# Fitting a nanobody to a Leptospira UPF0102 protein

How can a binder cover greasy side chains while also satisfying the charged groups and exposed backbone among them? That is the problem posed by this site on LEP1GSC192_1680, a UPF0102 protein from Leptospira, where helices meet strands and loops.

Target sequence: MGPVSKYKVRKGKEGENLAVELLLKQGHRILERNFRIKKGEIDIISEKENVLYFTEVKYWAKISPIHPLEIFHPAKMKKMKTAAEYYLSKNVSFRDHFVSFSLALITEKRELKYYLNLF

Starting nanobody: QVQLVESGGGLVQAGGSLRLSCAASGRTLSIFDMGWFRQAPGKEREFVAAIMWIDGDTYYADSVKGRFTISRDNAKNTVYLQMNSLKPEDTAVYYCAAGFILRVGGGYYQGFRYWGQGTQVTVSS

Modelled complex:
Amino acid sequence: MGPVSKYKVRKGKEGENLAVELLLKQGHRILERNFRIKKGEIDIISEKENVLYFTEVKYWAKISPIHPLEIFHPAKMKKMKTAAEYYLSKNVSFRDHFVSFSLALITEKRELKYYLNLF
Amino acid sequence: QVQLVESGGGLVQAGGSLRLSCAASGRTLSIFDMGWFRQAPGKEREFVAAIMWIDGDTYYADSVKGRFTISRDNAKNTVYLQMNSLKPEDTAVYYCAAGFILRVGGGYYQGFRYWGQGTQVTVSS
């Protein structure tokens, strides 16, 4: 983490498109983008081989070795869990699926690091 | 990286008590639901207890309800399993796990990705 200023990683349509492109190349089917409810949100919902993936997309302007779990705030995980519970309650056809929470991290060089099964 | 280390297992007489501890690394208790599982020789690993990180709600397998208590101490980054009124059928390797529980309708999903190496509990007659 830089001592002078922290360039805020901004989630944008471009970064989400990069993450979707990677997921498609890996065989995922994209079900939702920018899924939002009053108390929750998930950037990408996708499915592959009977697993439902709830993915957060995050830009990180400063490249340094960090553990991906250190980027998540508890409030963010709460919002993701809330949205996932809602999505599953409305889409009963996925009740036999396994569930994964994942992170797609976009570096300032536009490199994508994808962390499956973060939880 | 999530690291989980169990301790507190041992040999105990039926009717006795043990307290298992699970030391967790980093921010584990601040973002993961935590659970205890056990596996007896020749049997499938089975759920024992879980505690949700957001609200602290607890869940227990029917076979241990009323006898076992899961708790946590965030300051020590540790989860506990207090086991009272132990029976020979409680003999197993006990594993601490970290992951998530999603409550959906009348059911739930669970996904515990991180596991400790386990601690042996042996209950003799």

Every structure and outcome here is computed, with no binding measured in a laboratory. Residues are numbered sequentially along each chain, not by an antibody scheme. Replacements are always in the binder, and each design is compared with the working design, the best so far.

## 1. R113K

Problem: Binder Arg113, in CDR3, hydrogen-bonds to the backbone of target Asn117 and rests against Asn117 and Phe119. What does R113K do?

Solution: The two rank about level, so arginine stays. Lysine keeps the hydrogen bond and the Phe119 contact, suggesting that another long, positive side chain can serve here.

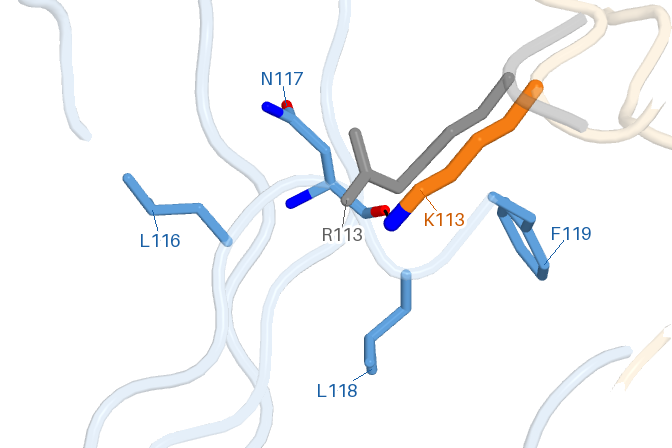
R113K near target Asn117 and Phe119, with the old side chain gray, the new one orange and target residues blue. Throughout, dashed lines are the polar contacts of just the one model drawn; the description keeps to bonds found in a majority of the models.

## 2. R27W/D33E/L102Y

Problem: In CDR1, Arg27 hydrogen-bonds to the backbone of target Leu69 and Phe72, and Asp33 forms a salt bridge with target Lys81. CDR3's Leu102 lies against target Lys81, Glu85 and Phe101. How does R27W/D33E/L102Y fare?

Solution: It comes out far behind in the prediction, with no reliable placement on the target. Larger side chains may crowd the interface, but no single replacement can be blamed.

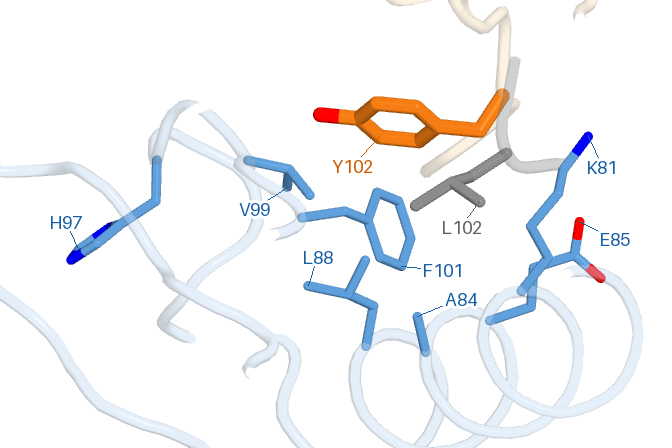
L102Y overlaid on the earlier pose, near target Lys81, Glu85 and Phe101.

## 3. R27N/F32L/M52S

Problem: Near Arg27 and its backbone bonds, binder Phe32 touches target Leu69 and Phe119, while CDR2's Met52 only grazes target Lys81. What follows from R27N/F32L/M52S?

Solution: This ranks better and becomes the working design. Asn27 makes no lasting contact, Leu32 keeps phenylalanine's partners, and Ser52 still grazes Lys81, which binder Ile54 now touches. Arg27's bonds appear dispensable, though the contacts do not explain the gain.

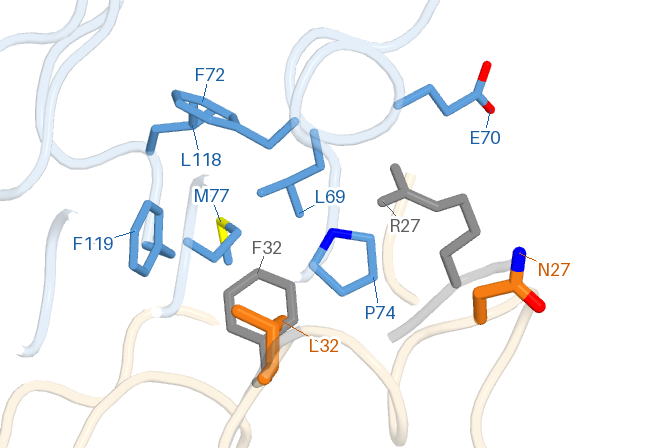
F32L and R27N near target Leu69, Phe72 and Phe119.

## 4. L32I

Problem: Binder Leu32 sits against target Leu69 and Phe119. What happens when L32I moves the side chain's branch nearer the backbone?

Solution: The modelled interaction gets stronger, and Ile32 is carried forward. It touches Met77 and Phe119 as the binder shifts and gives up its Pro74 contacts. Binder Asp55 gains a salt bridge with target Lys78, Val104 reaches target Arg95, and Gly105 makes a backbone hydrogen bond to target Ser89. The benefit probably comes from this wider reseating.

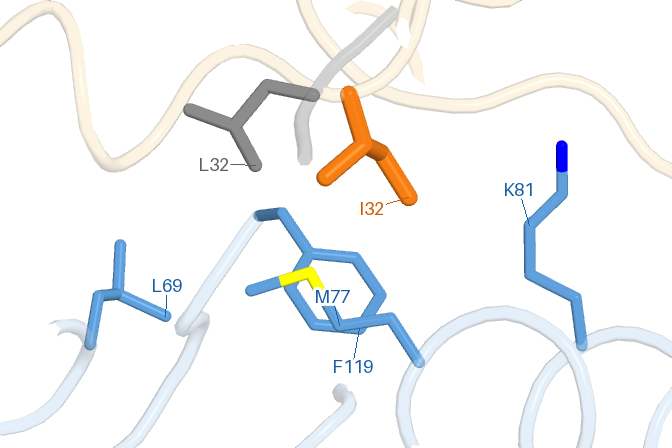
L32I among target Leu69, Met77 and Phe119.

## 5. R113H

Problem: Binder Arg113 now rests on target Asn117 and hydrogen-bonds to the backbone of both Asn117 and Phe119. How does R113H compare?

Solution: It scores below the working design. Histidine still touches Asn117 and bonds to Phe119, but the Asn117 hydrogen bond disappears, as does Gly105's bond to Ser89. The shorter, mostly neutral ring may lack the necessary reach.

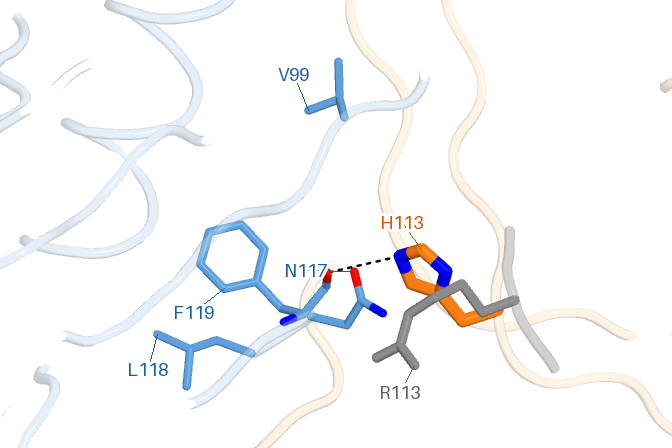
R113H beside target Asn117 and Phe119.

## 6. D33N

Problem: Binder Asp33 pairs with target Lys81. What is the effect of D33N, which keeps the size and removes the charge?

Solution: The design is predicted to bind far worse and finds no dependable pose. Since nothing else changes, the salt bridge is likely an important anchor.

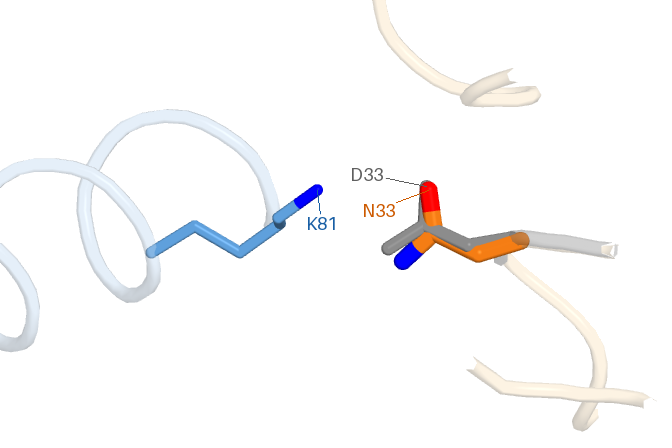
D33N overlaid on the earlier pose, beside target Lys81.

## 7. L102T/V104M/Y109N

Problem: In CDR3, Leu102 covers target Lys81, Glu85 and Phe101, and Val104 meets target Leu88 and Arg95. Tyr109 touches target Val99 and hydrogen-bonds to its backbone and that of His97. Where does L102T/V104M/Y109N rank?

Solution: It ranks far worse, and its position on the target is uncertain. Smaller polar residues at 102 and 109 may remove nonpolar cover, but their effects cannot be separated from methionine's.

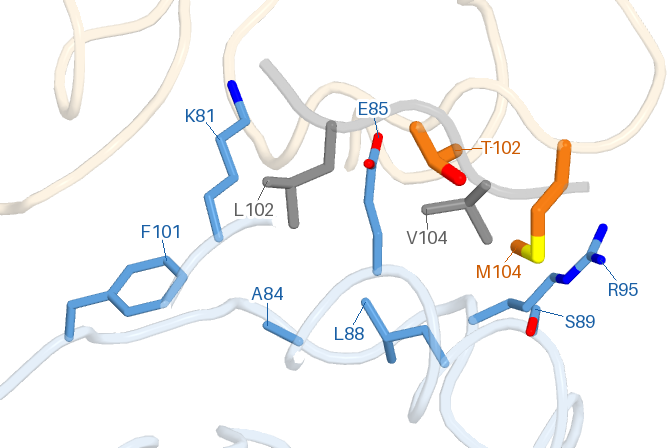
V104M and L102T near target Glu85, Leu88, Arg95 and Phe101.

## 8. I32M/I54V/R103F

Problem: Binder Ile32 touches target Met77 and Phe119, CDR2's Ile54 also touches Met77, and CDR3's Arg103 bonds through its backbone to target Glu85. What does I32M/I54V/R103F bring?

Solution: The modelled interaction gets weaker. Met32 keeps only Phe119, Val54 adds Pro74, and Phe103 retains the backbone bond. The binder shifts, loosening CDR3 from target Phe101, Arg95 and Ser89, which may outweigh the new contacts.

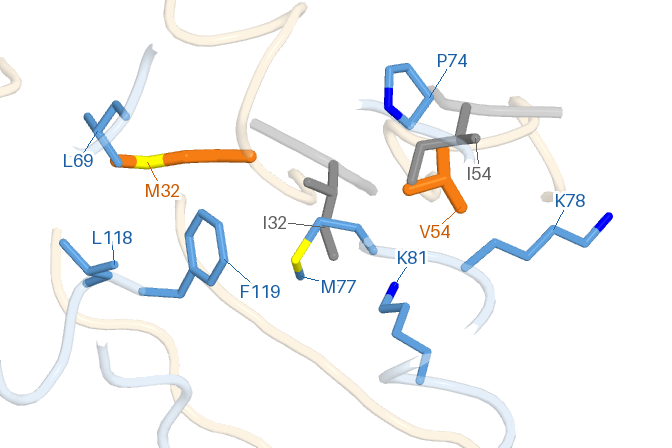
I54V and I32M near target Pro74, Met77 and Phe119.

## 9. Y59K

Problem: Binder Tyr59, in CDR2, only brushes target Lys81. Does Y59K matter?

Solution: The prediction is essentially unchanged, and tyrosine stays. Lys59 puts a positive charge near Lys81, but at this peripheral position water may screen the repulsion.

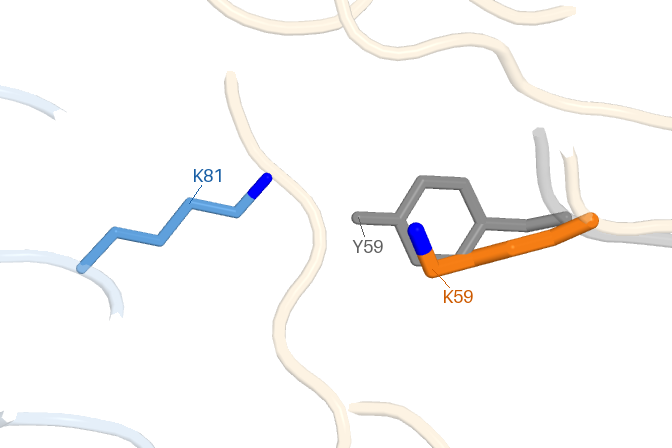
Y59K near target Lys81.

## 10. I32V/Y109K/R113T

Problem: Binder Ile32 contacts target Met77 and Phe119, Tyr109 bonds to the target backbone at His97 and Val99, and Arg113 does so at Asn117 and Phe119. How does I32V/Y109K/R113T compare?

Solution: It comes out behind in the prediction. Val32 keeps both partners, Lys109 bonds to the Arg95 and His97 backbone instead, and Thr113 merely skims Phe119. Losing the bonds at 113 is a plausible cause, though not an isolated one.

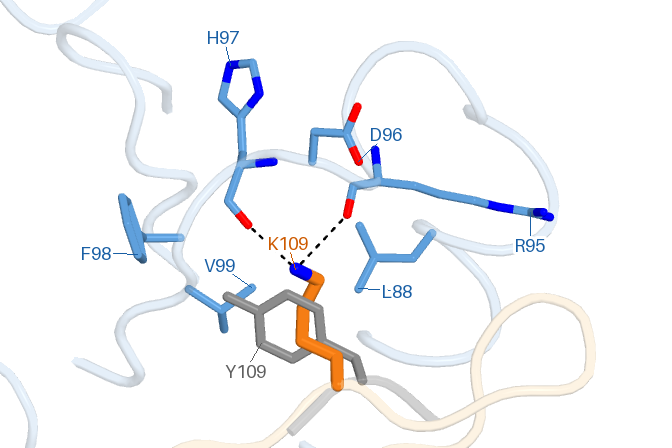
Y109K near target Arg95, His97 and Val99.

## 11. S30A/I54L/G105D

Problem: CDR1's Ser30 lightly touches target Leu69, Leu118 and Phe119, binder Ile54 rests on target Met77, and Gly105's backbone bonds to target Ser89. What comes of S30A/I54L/G105D?

Solution: The design ranks worse. Ala30 remains marginal, Leu54 trades Met77 for Pro74 and Lys78, and Asp105 exchanges the Ser89 bond for a salt bridge with Arg95. Binder Tyr109 also loses its Val99 hydrogen bond. The new charge pair apparently does not offset these losses.

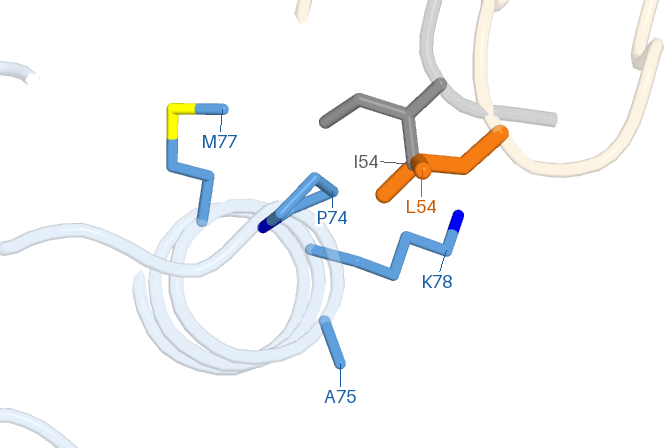
I54L near target Pro74, Met77 and Lys78.

## 12. V104A

Problem: Binder Val104 nestles against target Leu88 and Arg95. What does trimming it with V104A do?

Solution: The result scores far below the working design. Alanine reaches only Leu88, while Tyr109 moves onto Leu88 and Arg95. The hydrogen bonds from Tyr109 to Val99 and from Gly105 to Ser89 vanish. Valine's bulk probably helps hold CDR3 in position.

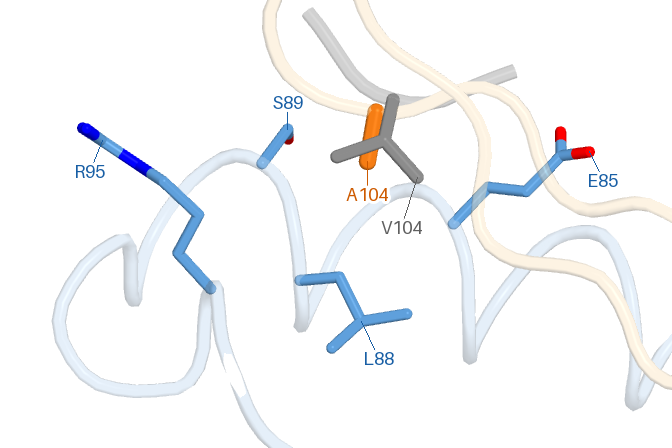
V104A near target Leu88, Ser89 and Arg95.

## 13. L29T/F100I/R103T

Problem: CDR1's Leu29 touches target Glu70, CDR3's Phe100 lies against target Val99, Phe101 and Phe119, and Arg103's backbone bonds to target Glu85. How does L29T/F100I/R103T fare?

Solution: The modelled interaction becomes much weaker, and the pose shifts. Thr29 has no stable partner, Thr103 keeps the backbone bond, and Ile100 touches Lys81 and Phe101 but leaves Val99 and Phe119. A broad ring may span this hydrophobic patch better, although the replacements come together.

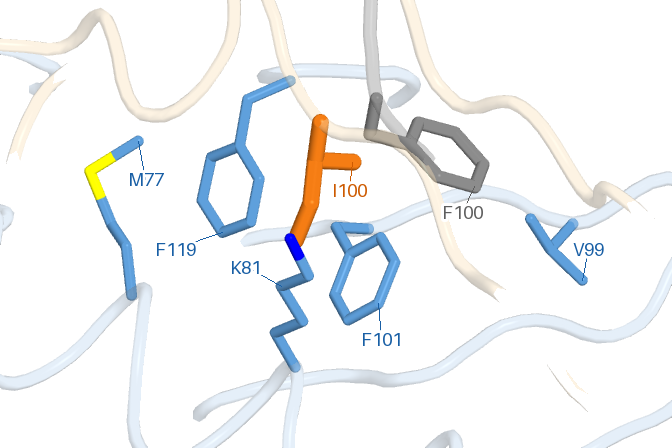
F100I near target Lys81, Val99, Phe101 and Phe119.

## 14. R113S

Problem: Binder Arg113 engages the backbone of target Asn117 and Phe119. What happens with the small, polar replacement R113S?

Solution: It is predicted to bind far worse. Serine bonds to Phe119 but loses Asn117 entirely, and CDR3's hydrogen bonds to Ser89 and Val99 also go. Together with the lysine and histidine results, this suggests that length, perhaps aided by charge, matters here.

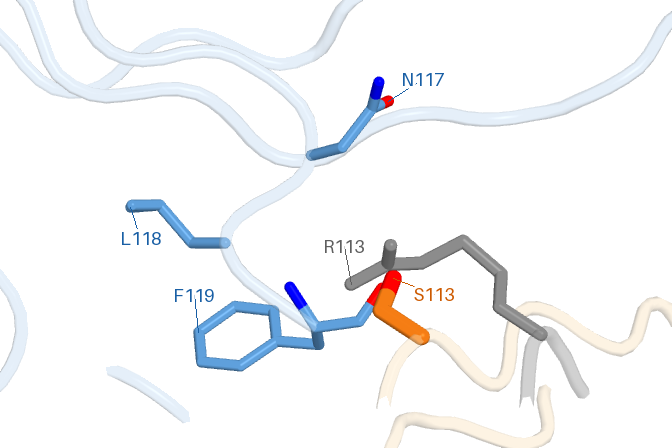
R113S beside target Asn117 and Phe119.

## 15. I32V/F100Y/L102F

Problem: Binder Ile32, Phe100 and Leu102 together cover target Met77, Lys81, Glu85, Val99, Phe101 and Phe119. What does I32V/F100Y/L102F do to that fit?

Solution: It falls far behind in the prediction, with no trustworthy pose. A buried hydroxyl at 100 or a bulky ring at 102 could disturb the packing, but neither is tested alone.

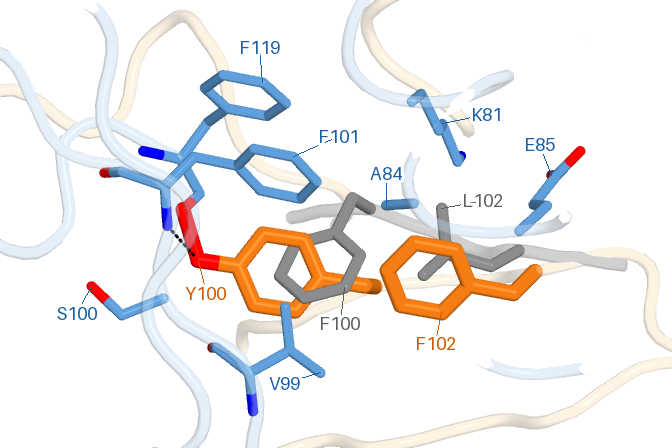
L102F and F100Y near target Lys81, Val99, Phe101 and Phe119.

## What the target asks of a binder

Design 4 is the best overall. It carries R27N/F32I/M52S relative to the start, ranks above it and has a confidently predicted interface.

Final nanobody: QVQLVESGGGLVQAGGSLRLSCAASGNTLSIIDMGWFRQAPGKEREFVAAISWIDGDTYYADSVKGRFTISRDNAKNTVYLQMNSLKPEDTAVYYCAAGFILRVGGGYYQGFRYWGQGTQVTVSS

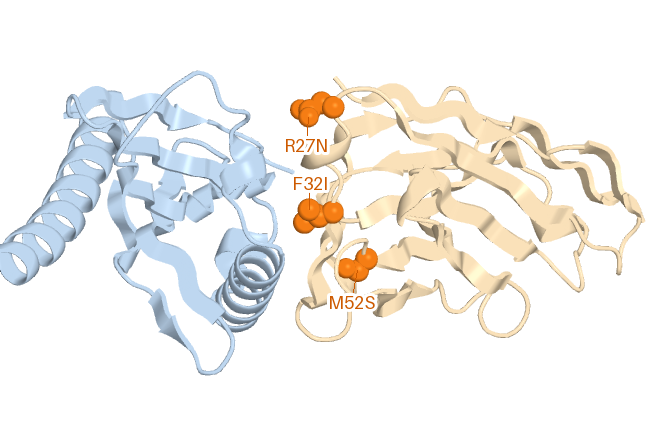
The final complex, with the target pale blue, the binder pale orange and side chains that differ from the start as orange spheres.

The predictions favor a snug nonpolar core held by polar anchors. Single replacements give the clearest support: isoleucine over leucine at binder position 32, against target Met77 and Phe119; negative Asp33 opposite target Lys81; Val104 against target Leu88 and Arg95; and a long, positive side chain at 113 to reach the target backbone at Asn117.

With less certainty, they favor keeping aromatic Phe100 and aliphatic Leu102 around target Phe101, Ile54 on target Met77, Asp55 by target Lys78, and the backbone-mediated bonds of Gly105 and Tyr109. Position 59 appears tolerant.

They argue against neutralizing 33, trimming 104 to alanine or placing a short residue at 113. Every design that alters 100 or 102 also ranks far worse, though always with other replacements present.